# Editing an antibody against a cation efflux protein domain

The target is a cation efflux protein cytoplasmic domain-containing protein from the TACK group, possibly just one domain of it.

Target sequence: MIKVLESTLASVDGVKGIHNLRIRQAGKKIFADVHLEVDRKLTVKEAHSICDEAERRLKQKLSNVDIVIHIEPEGEEQSQYV

Starting antibody Fv: VH: QVQLQESGPGLVKPSETLSLTCTVSGGSDSSSRYQAGWIRQPPGKGLEWIGSIDSSGSTNYNPSLKSRVTISVDTSKNQFSLKMNSMTAADTAVYYCARDRGFRYDSGSGWAPLWFAYWGQGTLVTVSS VL: QSALTQPPSVSGAPGQRVAISCTGSSANIGDGNPVHWYQQLPRTAPKLLIYGNDNRPSGVPDRFSGSQSGTSASLVITGLQPEDEADYFCQSWDDSLRGLVFGTGTKVTVL

This is the structural model for those sequences.
Amino acid sequence: MIKVLESTLASVDGVKGIHNLRIRQAGKKIFADVHLEVDRKLTVKEAHSICDEAERRLKQKLSNVDIVIHIEPEGEEQSQYV
Amino acid sequence: QVQLQESGPGLVKPSETLSLTCTVSGGSDSSSRYQAGWIRQPPGKGLEWIGSIDSSGSTNYNPSLKSRVTISVDTSKNQFSLKMNSMTAADTAVYYCARDRGFRYDSGSGWAPLWFAYWGQGTLVTVSS
Amino acid sequence: QSALTQPPSVSGAPGQRVAISCTGSSANIGDGNPVHWYQQLPRTAPKLLIYGNDNRPSGVPDRFSGSQSGTSASLVITGLQPEDEADYFCQSWDDSLRGLVFGTGTKVTVL
Repeated sequence: MIKVLESTLASVDGVKGIHNLRIRQAGKKIFADVHLEVDRKLTVKEAHSICDEAERRLKQKLSNVDIVIHIEPEGEEQSQYV
Repeated sequence: QVQLQESGPGLVKPSETLSLTCTVSGGSDSSSRYQAGWIRQPPGKGLEWIGSIDSSGSTNYNPSLKSRVTISVDTSKNQFSLKMNSMTAADTAVYYCARDRGFRYDSGSGWAPLWFAYWGQGTLVTVSS
Repeated sequence: QSALTQPPSVSGAPGQRVAISCTGSSANIGDGNPVHWYQQLPRTAPKLLIYGNDNRPSGVPDRFSGSQSGTSASLVITGLQPEDEADYFCQSWDDSLRGLVFGTGTKVTVL
């Protein structure tokens, strides 16, 4: 499952990399957490658009899931919301 | 945009070493990690993966070829290379270099899902006496 | 060496739908490893067509689609056009070999 989700995120225009992709299941609910790396020169609107599309594609692969996406500039080690 | 080009000899004698170089141009060679590889195709046949290398120099080889293959990278020249020892007629093929789109993964295993977004034109290597 | 199995050839008339199967095992496709597809026009290098089972790179027409189920994958071409006449290869990762494996290849003929 992780490998397919990595490929799915790689399909999103503007995503330069990922790290800390985690999937946990508690009962019937799935929790997904991932850090997306994007171009550090993006506007807040552009970064938000990339995040929305990433979430949409992840929800197509996972049913009954809560997804948390942390957006980071490419080359940084801490997540930041843009 | 990203372009790859193979260079090296087209004719190799049996038992000798093949040496090929792939030069990457036209794209961003940013700090993003990437994986590159060598793939060959005998005339009229399918594709065979030879091995891969990442931008840090970590390698992964086809087990059936591993004993005679070395792949290396020179990031200062935007090049990566293939050496294959003990060539035989069965090694006659078109040799391709290829690489991914530069997508960074958190996995440190060196086996991350690899697909080849960019390919060189291919170079025919004939092994004949 | 283990390869992913594809039919040697498929054919269709312009405008029709063709499907290419890619049959693997529990060590590759069946272990959740994604499948990628390449198109190889005559005397040219392969070109990435589909990656991660069903993702199209920019510039690939939406008449190409991919899917995966169990130990197998499928590439579908709808609205077949003369320029689609080519060889098609699938590719995945094999956990038992710890390496990449390509499919045996399928020649698509446009009638």

Nothing here has been made or tested; all structures and binding effects are predictions. Residues are numbered sequentially along each chain, not by an antibody scheme.

The starting design sits across a target helix and strand. In CDR-H3, heavy-chain F103 packs between them, R101 and D106 hydrogen-bond to target backbone, and R104 pairs with the strand and forms a salt bridge to target E37. Light-chain N33 and D95 engage target K3, while light-chain D54 meets target K61.

Each candidate is compared with the reference, the best design so far.

## 1. Heavy-chain D106Y

Does D106Y raise predicted binding?

Result: It doesn't; it lowers it sharply. This CDR-H3 aspartate packs against target H19 and hydrogen-bonds to the backbone of target N20. With tyrosine, the complex cannot be placed reliably. A short hydrogen-bond acceptor probably suits this spot better than a bulky ring.

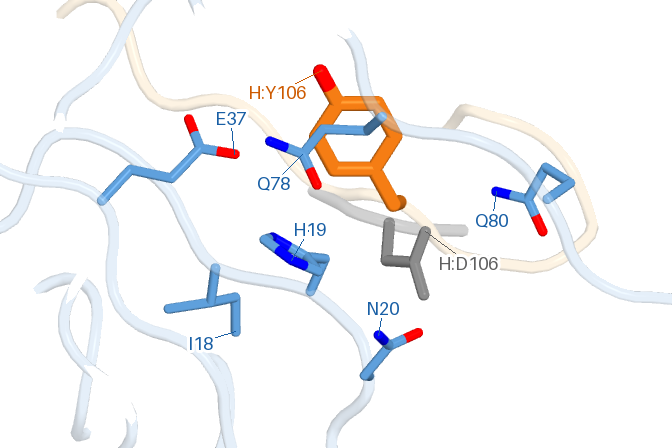
Heavy-chain D106Y near target H19 and N20, with the old side chain gray, the new one orange and target residues blue. Here and below, any dashes link polar atoms that lie close in one sampled model; only those that persist from model to model count as bonds in the text.

## 2. Heavy-chain F103E

How does F103E rate as a change to predicted binding?

Result: Very harmful, most likely. The phenylalanine lies against target L9, A10 and V15 through I18, while glutamate yields no trustworthy binding arrangement. Burying a charge on this largely nonpolar patch would be costly.

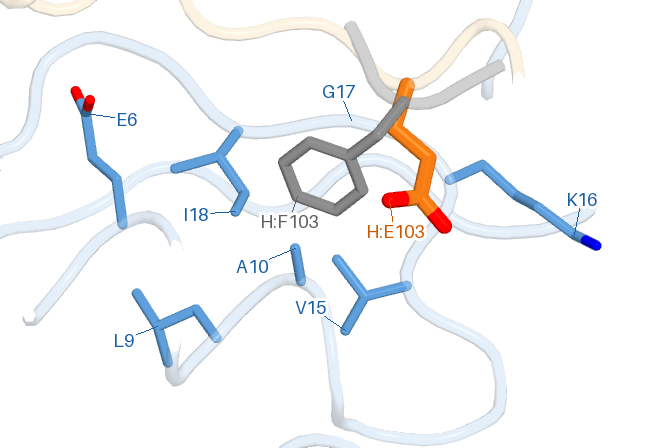
Heavy-chain F103E beside target L9, A10, V15 and I18.

## 3. Heavy-chain P113Y

Is P113Y predicted to strengthen binding?

Result: Yes, it strengthens it. The CDR-H3 proline only grazes target K3, E6 and S7; tyrosine packs against them and hydrogen-bonds to E6. Heavy-chain Y105 also reaches target A10, and the backbone of light-chain D31 bonds to target K3. Closer contact with the helix may explain the gain, and P113Y joins the reference.

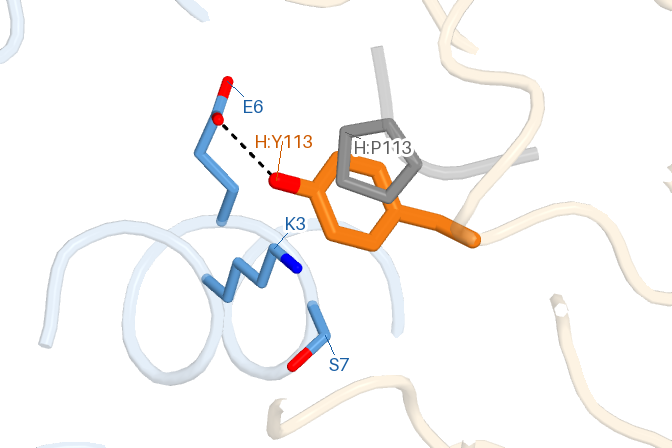
Heavy-chain P113Y beside target K3, E6 and S7.

## 4. Heavy-chain W115I

Is predicted binding gained or reduced with W115I?

Result: Greatly reduced. The CDR-H3 tryptophan rests on target A10, whereas isoleucine makes no lasting contact. Hydrogen bonds from heavy-chain R101 to target V15, light-chain D31 to target K3 and light-chain Y51 to target S11 also disappear, suggesting that the large ring braces the surrounding interface.

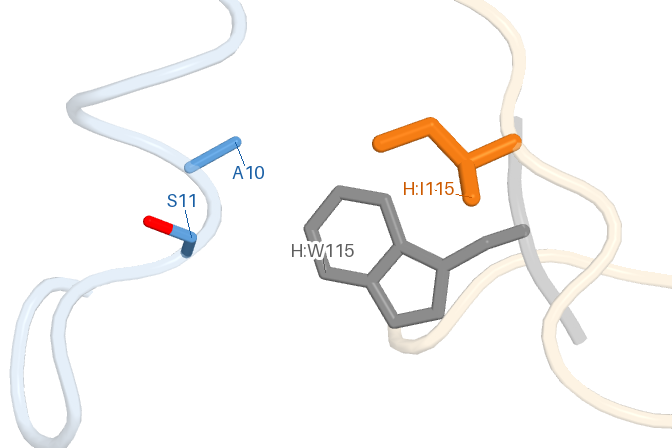
Heavy-chain W115I near target A10 and S11.

## 5. Heavy-chain Y113V, light-chain N55F/P57A

Do these edits weaken or strengthen modelled binding?

Result: They strengthen it, and all are carried forward. Heavy-chain V113 keeps only the packing against target K3, so the tyrosine's bond to target E6 appears dispensable. In CDR-L2, light-chain N55F trades a hydrogen bond to target R57 for packing against target T8, S11 and K61. Light-chain position 57 stays clear of the target. The phenylalanine's broad contact is a plausible contributor, but no edit is isolated.

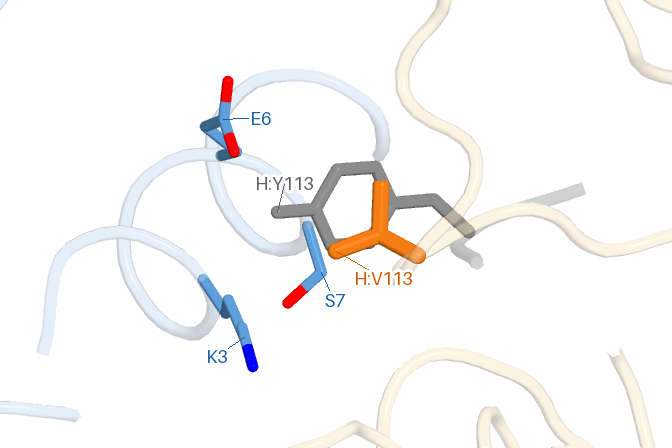
Heavy-chain Y113V beside target K3, E6 and S7.

## 6. Heavy-chain S31N/A112P, light-chain F55L

How do these edits alter predicted recognition of the target?

Result: Recognition worsens markedly. Light-chain L55 merely brushes the helix, giving up the ring's packing against target T8, S11 and K61. Heavy-chain P112 touches target K3 as alanine does, and heavy-chain position 31 loses a faint contact with target E74. The missing ring may matter, though proline could also distort CDR-H3.

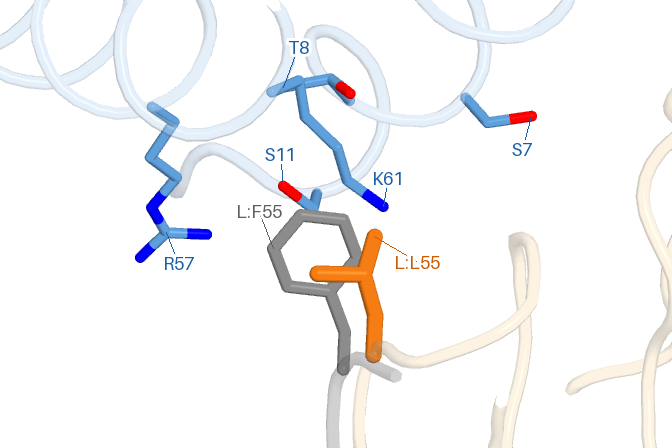
Light-chain F55L near target T8, S11, R57 and K61.

## 7. Heavy-chain S107T

Does S107T raise computed binding?

Result: It doesn't; binding is about flat, and the reference stands. The CDR-H3 serine skims target E6, and threonine has no steady contact. Heavy-chain R104 loses a hydrogen bond to target I18, apparently at little cost.

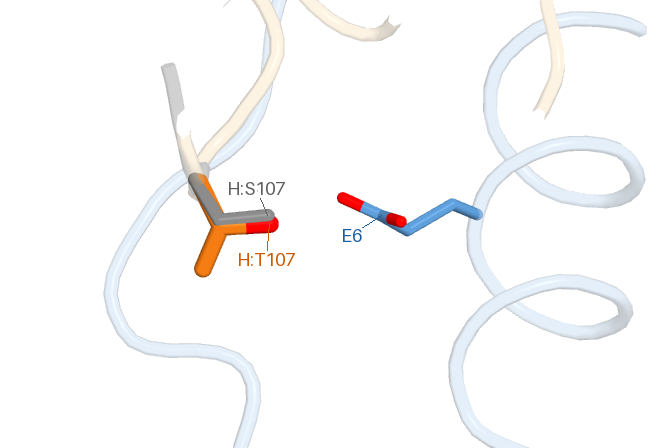
Heavy-chain S107T near target E6.

## 8. Light-chain N33W

How does N33W rate for predicted binding?

Result: Strongly harmful, most likely. The CDR-L1 asparagine both packs against and hydrogen-bonds to target K3; tryptophan only packs. Light-chain D31 gains a backbone bond to that lysine, but light-chain D95 loses its salt bridge. The ring probably disrupts the polar setting around the lysine's charge.

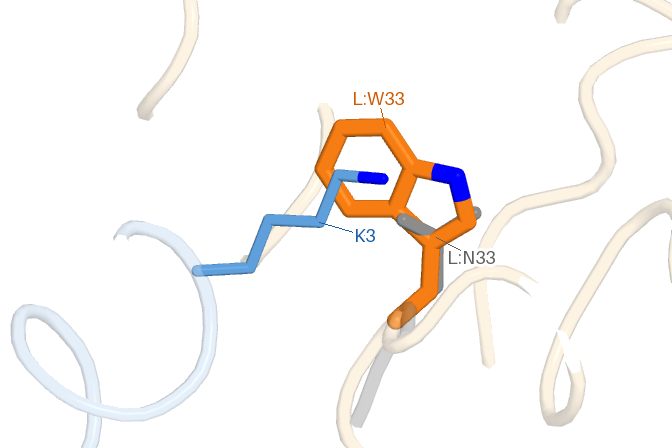
Light-chain N33W beside target K3.

## 9. Light-chain N53Y

Is N53Y expected to strengthen binding?

Result: Yes, it strengthens it, and enters the reference. The CDR-L2 asparagine hardly reaches target K61, while tyrosine lies against target V4 and S7. Its ring likely helps by covering more of the helix, including the nonpolar valine.

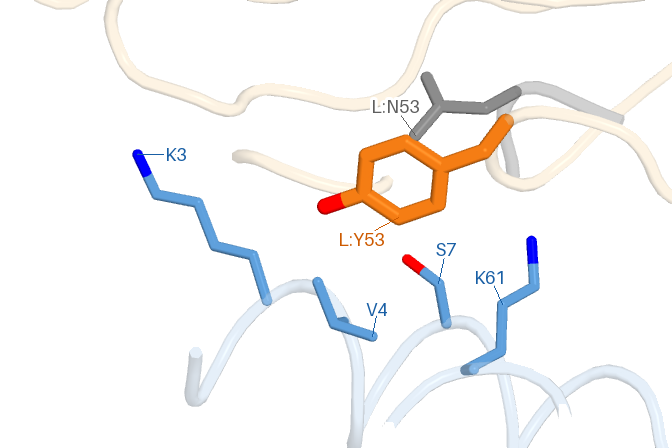
Light-chain N53Y near target V4, S7 and K61.

## 10. Heavy-chain S31H/F103Q/D106W

Is modelled binding gained or reduced with S31H/F103Q/D106W?

Result: Reduced, by a wide margin. Heavy-chain Q103 abandons the nonpolar patch and just grazes target K16. Heavy-chain W106 packs against target I18 but lacks the aspartate's bonds to the backbone of target N20 and L21. Heavy-chain position 31 remains out of contact. Both CDR-H3 losses echo the earlier single edits, though their shares cannot be separated.

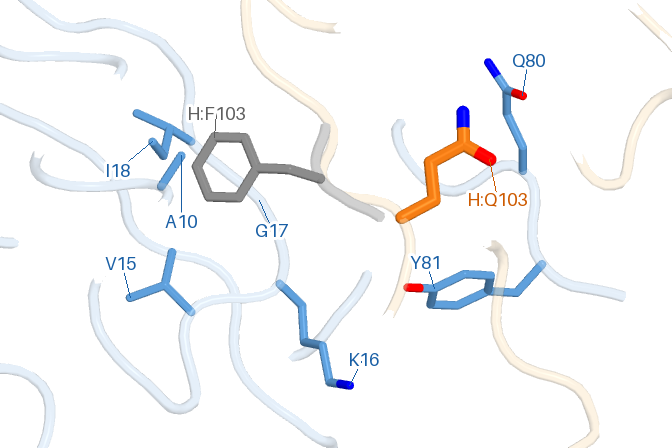
Heavy-chain F103Q near target A10, V15, K16 and I18.

## 11. Heavy-chain S32T

Does S32T weaken or strengthen predicted binding?

Result: Neither; it is roughly steady, so the edit is not kept. This CDR-H1 position holds no stable target contact with either residue. A new hydrogen bond from heavy-chain S109 to target E6 brings no evident benefit.

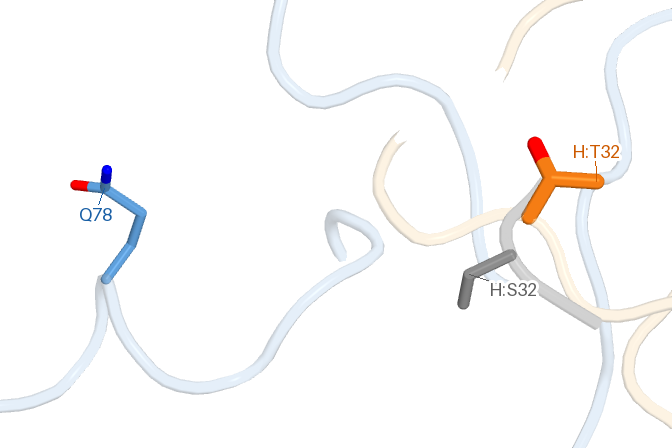
Heavy-chain S32T with target Q78.

## 12. Light-chain P34Q

How does P34Q alter modelled recognition?

Result: Recognition becomes much worse. Proline and glutamine both only brush target S7, so direct contact does not explain it. Despite new hydrogen bonds elsewhere, heavy-chain V113 and light-chain N33 stop packing against target K3, and light-chain Y53 leaves target S7. Proline's rigidity may hold CDR-L1 and its neighbours in place.

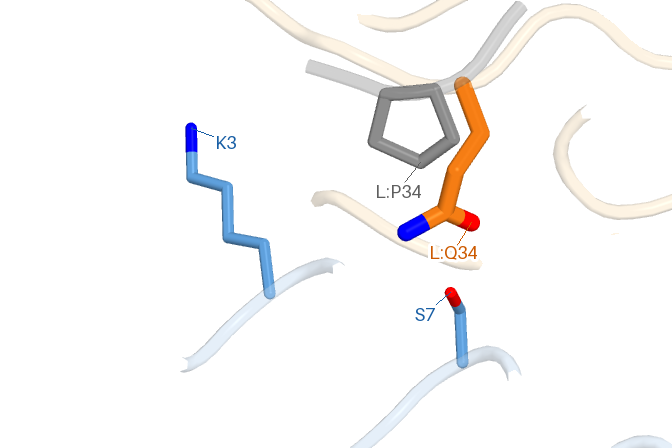
Light-chain P34Q near target K3 and S7.

## 13. Heavy-chain R101Q, light-chain N33Y/Y53H

Do these edits raise predicted binding?

Result: They don't; they lower it steeply, leaving no dependable model of the complex. They replace heavy-chain R101, which bonds to the backbone of target A10, V12 and V15, along with the light-chain residues on target K3, V4 and S7. Glutamine is shorter than arginine and uncharged, but any of these changes could be responsible.

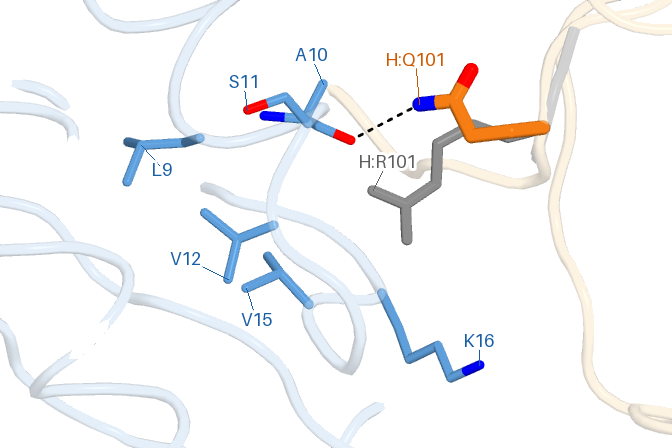
Heavy-chain R101Q near target A10, V12 and V15.

## 14. Heavy-chain R101Y/G102Y/Y105I

How does R101Y/G102Y/Y105I rate for computed binding?

Result: Very harmful, most likely. Both new tyrosines pack against and hydrogen-bond to target K16, which the glycine scarcely touches, and heavy-chain Y102 also bonds to target E37. Heavy-chain I105 keeps the contact with target E6. However, the arginine's backbone bonds vanish, and heavy-chain F103 loses target L9, V15 and K16. The new contacts seem a poor trade for those anchors.

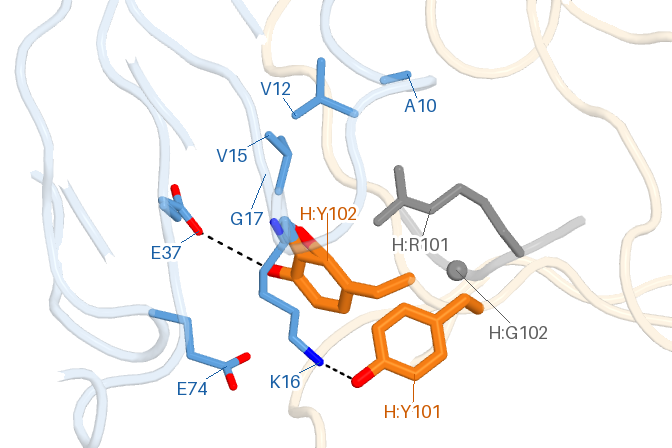
Heavy-chain R101Y/G102Y near target A10, V15, K16 and E37.

## 15. Heavy-chain A112Y

Is A112Y predicted to strengthen binding?

Result: No, binding stays about the same, and the reference is retained. Alanine here only skims target K3; tyrosine packs against it and hydrogen-bonds to target E6. Meanwhile, heavy-chain V113 shifts from target K3 to S7, and heavy-chain R101 gains a salt bridge to target D13 but loses its bond to V15. Gains and losses may cancel.

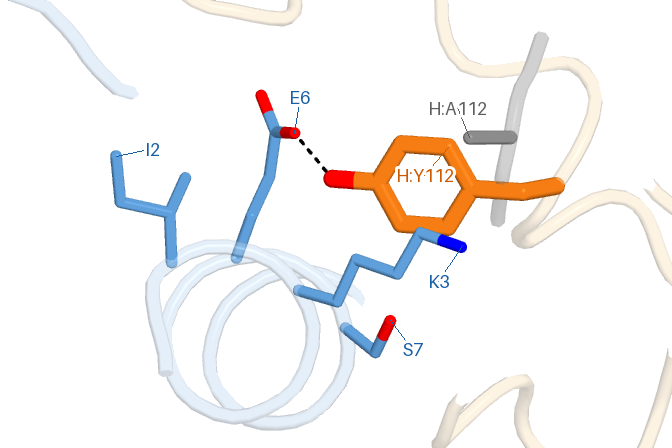
Heavy-chain A112Y beside target K3 and E6.

## What this target wants

The best design is candidate 9, carrying heavy-chain P113V and light-chain N53Y/N55F/P57A. It is predicted to bind far better than the start, with a confidently modelled interface.

Final sequence: VH: QVQLQESGPGLVKPSETLSLTCTVSGGSDSSSRYQAGWIRQPPGKGLEWIGSIDSSGSTNYNPSLKSRVTISVDTSKNQFSLKMNSMTAADTAVYYCARDRGFRYDSGSGWAVLWFAYWGQGTLVTVSS VL: QSALTQPPSVSGAPGQRVAISCTGSSANIGDGNPVHWYQQLPRTAPKLLIYGYDFRASGVPDRFSGSQSGTSASLVITGLQPEDEADYFCQSWDDSLRGLVFGTGTKVTVL

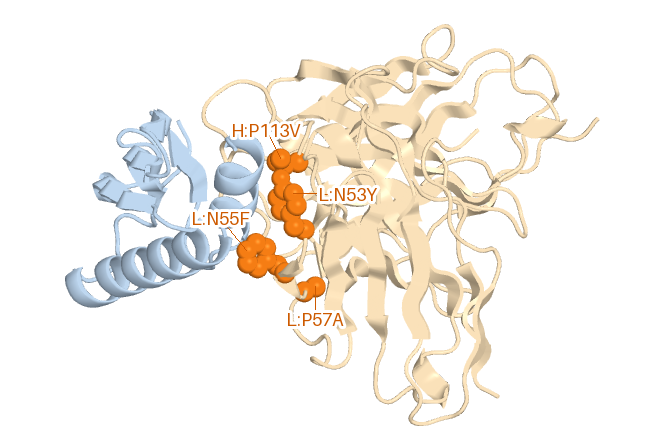
The final complex, with the target pale blue, the binder pale orange and side chains that differ from the start as orange spheres.

The predictions favor an intact CDR-H3 core: aromatic heavy-chain F103 between helix and strand, large W115 on target A10, and short, acidic D106 against the backbone of target N20 and L21. They also support keeping heavy-chain R101, though it is only replaced alongside other edits. Heavy-chain R104 pairs with the strand and is never varied.

Along the helix, they favor aromatic rings at light-chain 53 and probably 55, with valine or tyrosine at heavy-chain 113. Around target K3, they prefer small, polar light-chain N33, the D95 salt bridge and rigid P34.

They argue against polar replacements for heavy-chain F103, shrinking heavy-chain W115, and bulky rings at heavy-chain 106 or light-chain 33. Extra contacts offer little predicted benefit when they displace established ones.